Client: The target is a polyketide cyclase / dehydrase and lipid transport protein from Acinetobacter apis. Its mostly helical site puts greasy side chains right beside charged and polar ones. How can an antibody Fv cover the former without leaving the latter short of partners?

The target sequence: MGIQAKRLESDVWSRLMIQVLKNLVHHMKKHLFSATINTQVIIDRPCDQVWQHFQSVSSHPHWNHFLHFDRFPTQVDEQISVTLNHHQHTFKMTPQVTQFSEGLLAWKGKLFIHGLFNGYHQFKCQAINKNSTLFTQSEYFSGLLVPLFYRQVIQPTQAHFEQMNHAFKHYLESHH

The starting Fv: VH: QVQLQESGPGLVKPSQTLSLTCTVSAYSNTIIYYWNWIRQHPGKGLEWIGYINALGFTSYNPSLKSRVTISRDTSKNQFSLKLSSVTAADTAVYYCAREPAMEGALSWGQGTTLTVSS VL: DIQMTQSPSSLSASVGDRVTITCRASQNVYNDLAWYQQKPGKVPKPLIYSASNLQSGVPSRFSGSGSGTDFTLTISSLQPEDVATYFCHQLSYYGQTFGAGTKLELK

Computed backbone of the complex, before any changes:
Amino acid sequence: MGIQAKRLESDVWSRLMIQVLKNLVHHMKKHLFSATINTQVIIDRPCDQVWQHFQSVSSHPHWNHFLHFDRFPTQVDEQISVTLNHHQHTFKMTPQVTQFSEGLLAWKGKLFIHGLFNGYHQFKCQAINKNSTLFTQSEYFSGLLVPLFYRQVIQPTQAHFEQMNHAFKHYLESHH
Amino acid sequence: QVQLQESGPGLVKPSQTLSLTCTVSAYSNTIIYYWNWIRQHPGKGLEWIGYINALGFTSYNPSLKSRVTISRDTSKNQFSLKLSSVTAADTAVYYCAREPAMEGALSWGQGTTLTVSS
Amino acid sequence: DIQMTQSPSSLSASVGDRVTITCRASQNVYNDLAWYQQKPGKVPKPLIYSASNLQSGVPSRFSGSGSGTDFTLTISSLQPEDVATYFCHQLSYYGQTFGAGTKLELK
């Protein structure tokens, strides 16, 4: 009973994967798909203070319900553990840091084989003046599977970034 | 040019399960499309029922979710709607529609009328 | 679970008039909004996608504007063949919803 059910499920999965591969071959001569998300918020606090609090992982549970760092990275090429809360689902990832400097953190994550679905995530703080900061969070998605995951992954990420940015602004402006 | 054609029984009795099939013309590219069912109630309203994608992932209207199943038969270029425990409130014109994943106006089928009556 | 409030529910206008129809989303739908035209006895026809992009083959007197929660369909100079019901449609991850429609009639 259970063996037959798993075999039938595997057969359906195999046929679905074959159809996906056939569609990818059909699109091989087309341009690589991409999508970009850019979000920003103005925080009425000095830039060095905003970045200092962003680096303080112990403060994140008070405002950051979307994205959890095990620890803040210290250098380029470091692999870090990141947990994403996407509605009712939790995803654990090990992206690789690609940029790291004062007021800048970027990393690359991937799903499947390289080139099929990649995410390039960036956090940036820029001083507007001595008492105000532009906090930017962005993602660049690329790969042949981008259209397939647009509704489930890419589209909701815009809202998650904006919610995270506003929660961070509120936390800082209420406590500091 | 994609063409979508709905087929189904036309008349269903209360408490039965409605079953509809959408046949998609040749040359359909399934990876960049979401395959939808939508209904239009007598006199006006459009109501989204749900979609299925190339991996078999579904999304359903929360108000219908407990009664709806959408499935694909990739060997026949078809996708189907089942709606259980129908009542008179389920009387509508049912459309299938192709949704481009990233650039978003629907391509509508011809519609098929379903009446729920004793 | 995003509600779309469409207004007005009906309107009458004369040939040549500028017509404006609005939709308001209960939460941010960014630019993931489309407009459809439905004439009596016909299937819906797409007019606008991504809030402001004119569908191929649609006359240039139709335009869409807005983002976030507030959206507008405009007919710059009403023609007799524009008598129809118009629907907005939001296409979010959480589920799709349509406005209740706006019935446009000639005076």

Consultant: At the start, heavy-chain loops cover the target's hydrophobic Val146, Pro147 and Leu148 and pair with its Arg151, while the light chain reaches Gln155 and Glu162. Numbering runs sequentially along each chain. All structures and binding effects here are computed, not measured. Each step is compared with the incumbent, the best design so far.

Client: What does heavy-chain Phe57Ile do?

Consultant: It is expected to enhance affinity and becomes the incumbent. In CDR-H2, Phe57 only grazes the target's Gln152, whereas isoleucine rests against both Gln152 and Phe149. Heavy-chain Leu55 now reaches Phe149 too. A compact, branched side chain seems to fit this hydrophobic edge better than a flat ring.

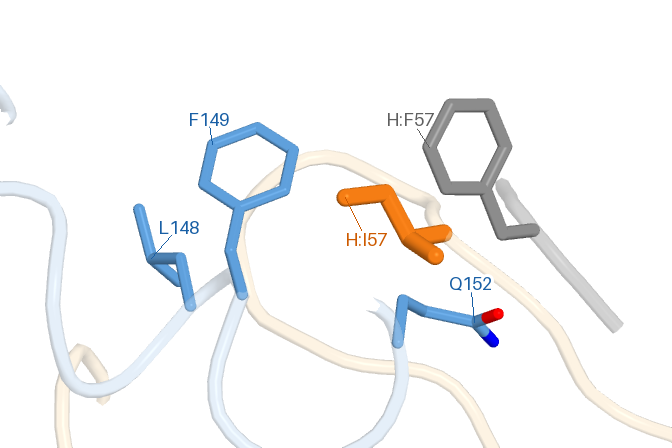
Heavy-chain Phe57Ile, with the old side chain in gray, the new in orange, and target Leu148, Phe149 and Gln152 in blue. Dashes in these pictures mark polar contacts in a single prediction; a bond that most other predictions lack is treated as absent in the text.

Client: And light-chain Tyr93His?

Consultant: It ranks about level, so the incumbent stays. Tyr93, in CDR-L3, lies against the target's His87, Gln152 and Pro156. Histidine keeps Pro156 and the backbone hydrogen bond to Gln155, but trades the other contacts for packing with Gln155. Light-chain Leu91 also stops leaning on target Arg151. Apparently either ring serves here.

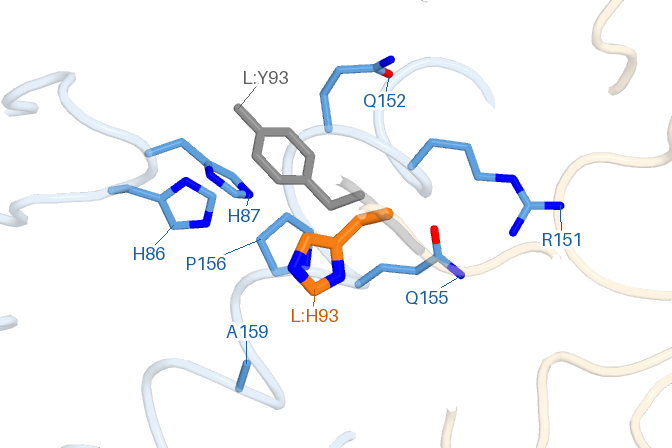
Light-chain Tyr93His near target His87, Gln152, Gln155 and Pro156.

Client: What about light-chain Leu91Trp?

Consultant: This ranks higher and is carried forward. Like leucine, the CDR-L3 tryptophan lies against the target's Arg151 and hydrogen-bonds to Gln155 through its backbone. Its backbone bond to Arg151 disappears, as does that of light-chain Tyr93 to Gln155. However, the backbones of heavy-chain Pro100 and Ala101 now bond to Arg151, and heavy-chain Ile32 reaches target Leu32. A broad indole suits an arginine neighbor and may help seat it against CDR-H3.

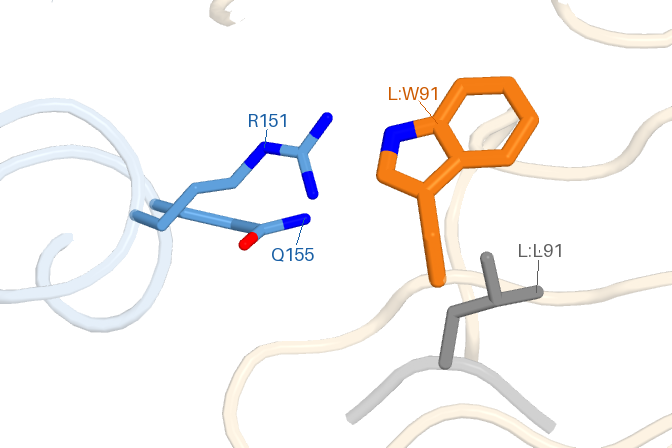
Light-chain Leu91Trp beside target Arg151 and Gln155.

Client: How does heavy-chain Glu99Ala fare?

Consultant: It ranks far lower and is dropped. Glu99, in CDR-H3, forms a salt bridge with the target's Arg151. With alanine, no reliable binding arrangement emerges, so the new contacts cannot be read. The likely cost is enclosing a positive charge without its counter-charge.

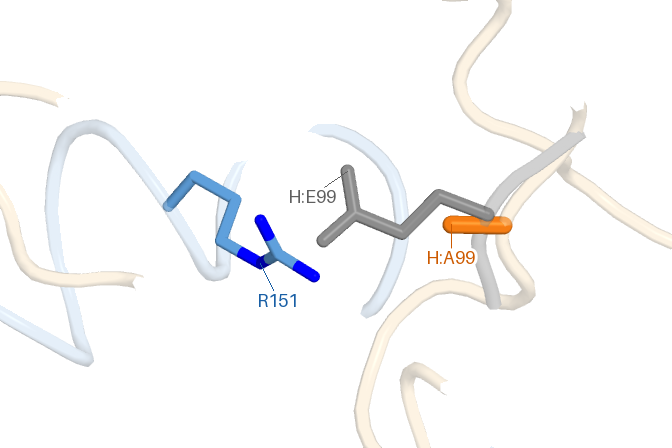
Heavy-chain Glu99Ala, overlaid on the earlier design's pose, with target Arg151.

Client: What happens with light-chain Tyr30Ser?

Consultant: A large reduction in affinity is expected, so tyrosine stays. From CDR-L1, it lies along the target's Gln158 and Glu162 and hydrogen-bonds to the latter. Serine has a hydroxyl too, but makes no lasting contact, presumably for lack of reach. Heavy-chain Asn53 also loses target Leu148, and heavy-chain Met102 loses Val146.

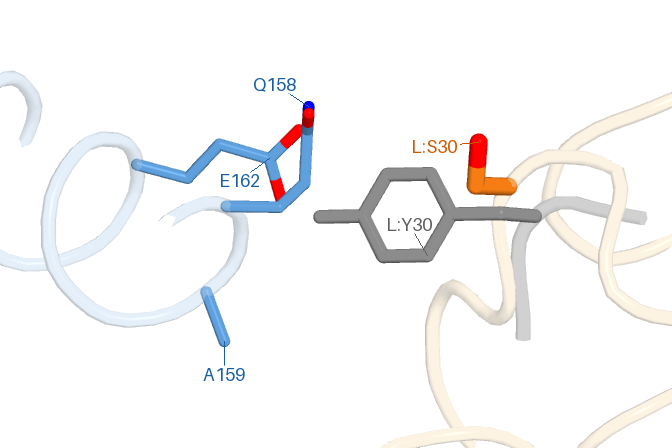
Light-chain Tyr30Ser with target Gln158, Ala159 and Glu162.

Client: And heavy-chain Tyr34Trp?

Consultant: The variant ranks far below the incumbent and is set aside. Tyr34, in CDR-H1, touches the target's Arg151 and hydrogen-bonds to the backbone of Pro147 and Leu148. Tryptophan yields no trustworthy model of the complex. Its larger ring may simply not fit.

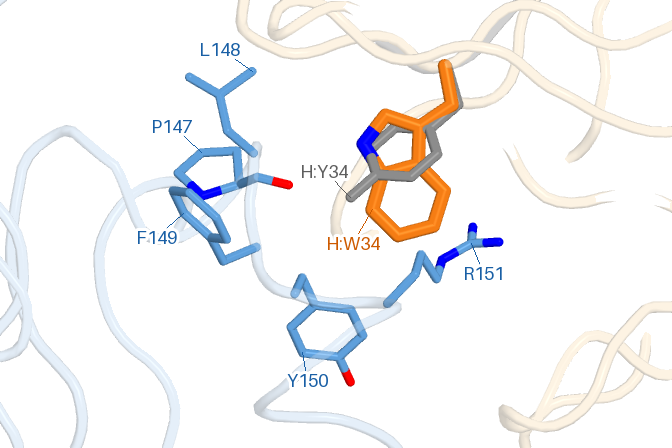
Heavy-chain Tyr34Trp, overlaid on the earlier design's pose, with target Pro147, Leu148 and Arg151.

Client: What does light-chain Tyr30Gly give?

Consultant: It is expected to reduce affinity and is not kept. Glycine retains none of tyrosine's hold on the target's Gln158 and Glu162. Heavy-chain Ile32 and Asn53 also lose target Leu32 and Leu148, respectively. Both small replacements suggest that this position needs length, though the contacts don't explain why serine costs more.

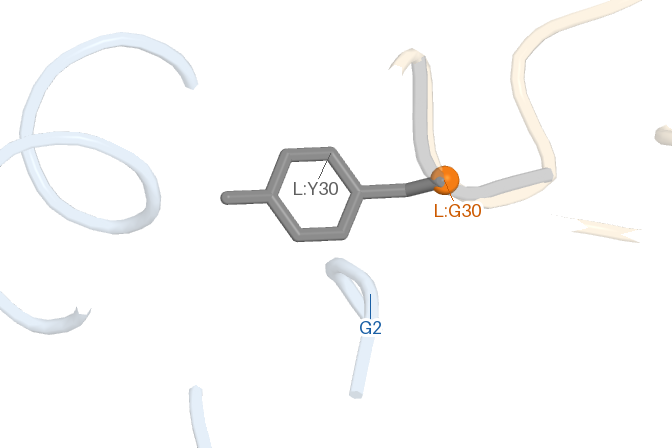
Light-chain Tyr30Gly, with the old binder overlaid on the new pose and target Gly2 shown.

Client: How about heavy-chain Tyr51Gln?

Consultant: Expected affinity is essentially unchanged, and the incumbent stands. Tyr51, in CDR-H2, rests on the target's Arg151 and hydrogen-bonds to Gln152, while glutamine merely brushes Arg151. Heavy-chain Tyr34 loses its bonds to the target backbone, and light-chain Trp91 gains packing with Gln155. That these losses cost so little suggests the bonds are not indispensable.

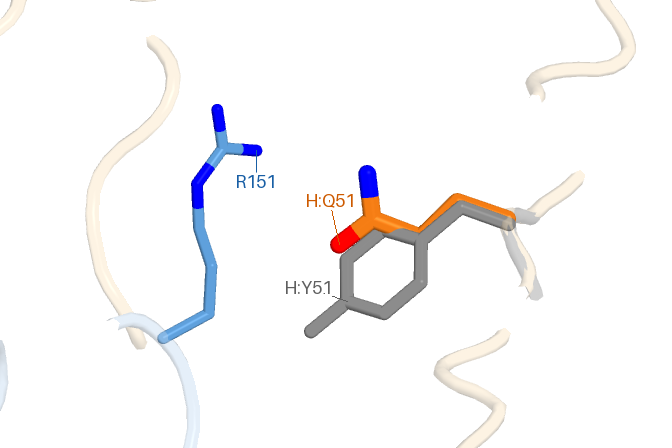
Heavy-chain Tyr51Gln, with the old binder overlaid on the new pose, beside target Arg151.

Client: What comes of heavy-chain Tyr34Asn?

Consultant: It ranks higher, making it the new incumbent. Asparagine gives up tyrosine's hydrogen bonds to the backbone of the target's Pro147 and Leu148, and hardly meets Arg151. The only gain is light-chain Trp91 settling against Gln155, which also appears with heavy-chain Tyr51Gln without benefit. Contacts alone therefore don't explain the result. Taken with the tryptophan variant, it suggests a crowded spot where a smaller side chain fits more easily.

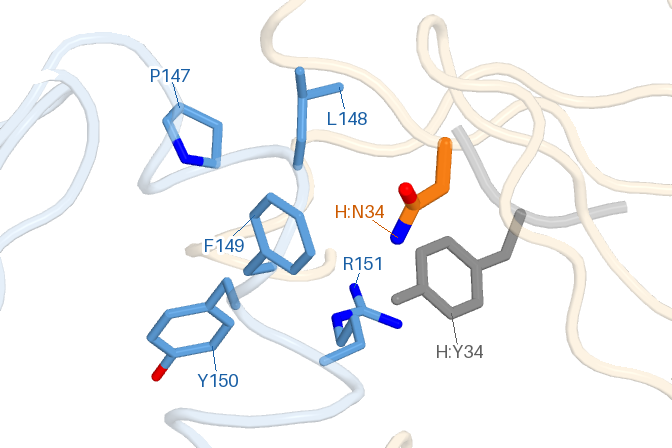
Heavy-chain Tyr34Asn with target Pro147, Leu148 and Arg151.

Client: And heavy-chain Tyr51Phe?

Consultant: This substitution is expected to reduce affinity, so tyrosine remains. The ring still meets the target's Arg151, but the hydrogen bond to Gln152 goes with the hydroxyl. Glutamine loses that bond too without penalty, so it is unlikely to be the whole explanation. Perhaps the position prefers a polar tip, or the bond matters more once heavy-chain Asn34 is present.

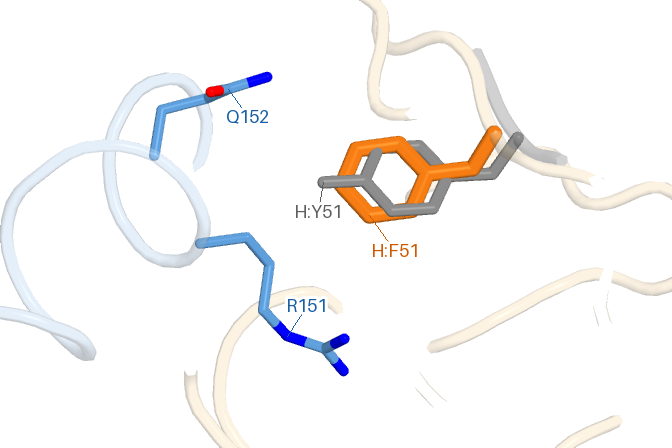
Heavy-chain Tyr51Phe beside target Arg151 and Gln152.

Client: What is the effect of heavy-chain Gly104Arg?

Consultant: It ranks much lower and is discarded. Gly104, in CDR-H3, scarcely reaches the target's Arg151, whereas arginine presses a second positive charge against it. The backbone bond from heavy-chain Ala101 to Arg151 is lost. Heavy-chain Glu103 gains a hydrogen bond to target His31 and contact with Leu32, but repulsion and added bulk probably outweigh these.

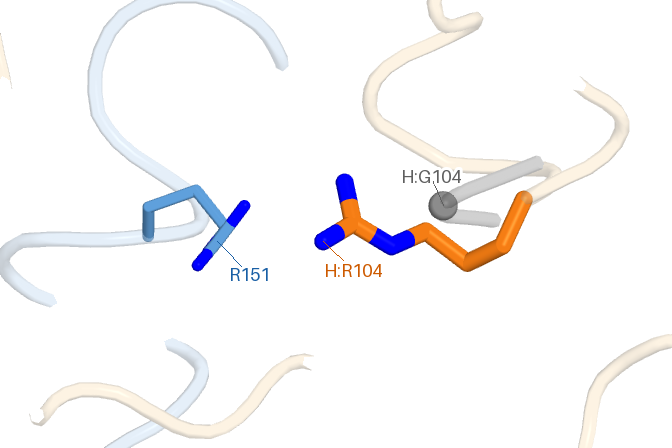
Heavy-chain Gly104Arg next to target Arg151.

Client: What about light-chain Tyr94His?

Consultant: The ranking hardly moves, and the substitution is not adopted. This CDR-L3 tyrosine touches the target's His87 in the starting design, but by now neither it nor histidine keeps a consistent contact. Heavy-chain Glu103 gains a hydrogen bond to target His31, and light-chain Tyr93 meets Ala159, with no evident benefit.

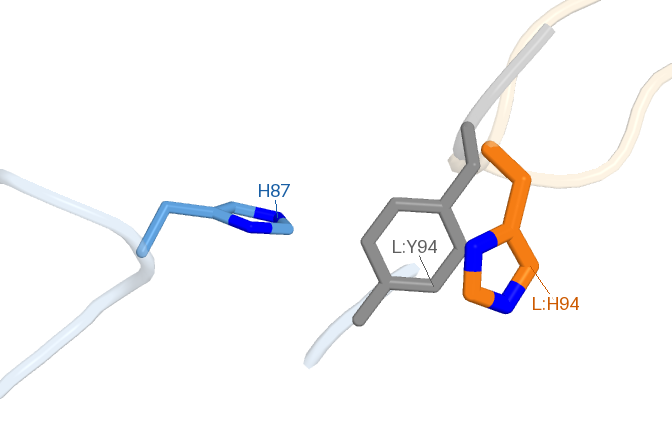
Light-chain Tyr94His near target His87.

Client: And heavy-chain Thr30Asn?

Consultant: No real change in affinity is expected, so threonine is retained. Neither side chain engages the target persistently from this CDR-H1 position, which plausibly makes one small polar residue as good as another.

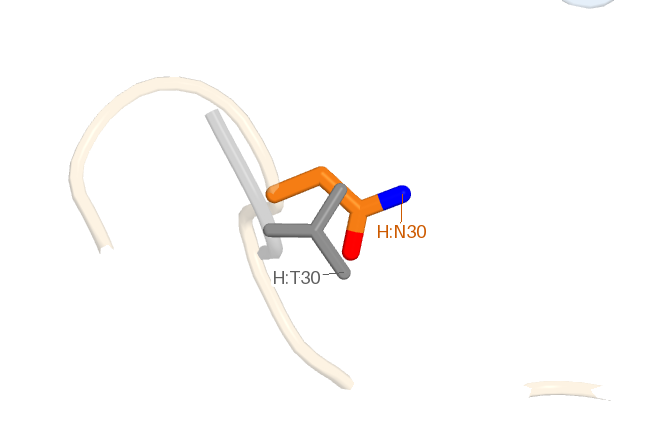
Heavy-chain Thr30Asn, with the old binder overlaid on the new pose and no target residue close enough to draw.

Client: How does heavy-chain Thr58Ser do?

Consultant: It ranks far lower, leaving the incumbent in place. Thr58, in CDR-H2, only skims the target's Gln152, yet with serine the complex cannot be placed with any confidence. The contacts don't explain so large an effect from one methyl group. Threonine's branching might help hold the loop's shape.

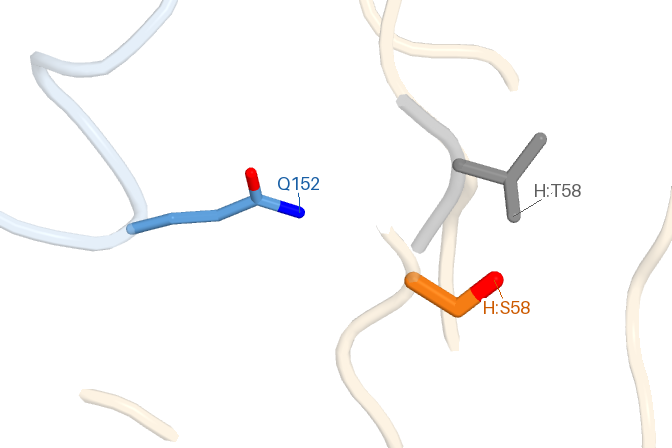
Heavy-chain Thr58Ser near target Gln152.

Client: Which design is best overall?

Consultant: The one carrying heavy-chain Tyr34Asn + Phe57Ile and light-chain Leu91Trp. It ranks far higher than the start, although its predicted interface is only moderately certain.

Its sequence: VH: QVQLQESGPGLVKPSQTLSLTCTVSAYSNTIIYNWNWIRQHPGKGLEWIGYINALGITSYNPSLKSRVTISRDTSKNQFSLKLSSVTAADTAVYYCAREPAMEGALSWGQGTTLTVSS VL: DIQMTQSPSSLSASVGDRVTITCRASQNVYNDLAWYQQKPGKVPKPLIYSASNLQSGVPSRFSGSGSGTDFTLTISSLQPEDVATYFCHQWSYYGQTFGAGTKLELK

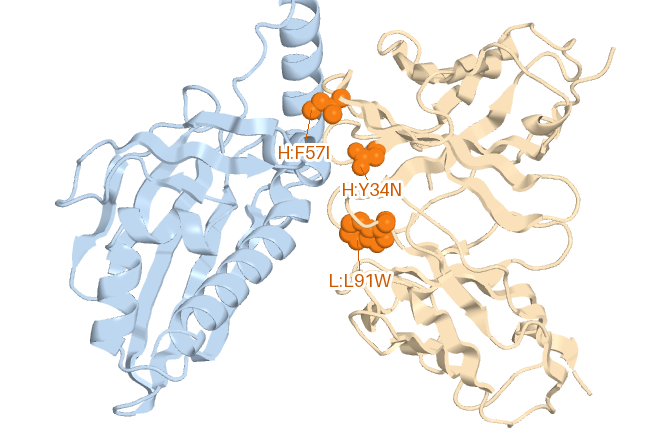
The whole final complex, with the target in pale blue, the binder in pale orange and side chains that differ from the start as orange spheres.

Client: So what does this target want from a binder?

Consultant: The predictions favor building around the target's Arg151, with an acid at heavy-chain 99, backbone hydrogen bonds from heavy-chain Pro100 and Ala101, and a broad aromatic at light-chain 91. They favor aliphatic cover for the hydrophobic stretch from Val146 to Phe149, supplied by heavy-chain Ile31, Ile32, Leu55, Ile57 and Met102, with only position 57 tested directly. Light-chain 30 does best with tyrosine, which reaches target Glu162. Heavy-chain 34 prefers the small, polar asparagine, and heavy-chain 51 appears to want a polar tip. Light-chain 93 and 94 and heavy-chain 30 tolerate the modest changes tried.

The predictions argue against removing the counter-charge to Arg151 or placing a positive charge beside it, and against enlarging heavy-chain 34, shortening light-chain 30 or trimming heavy-chain Thr58.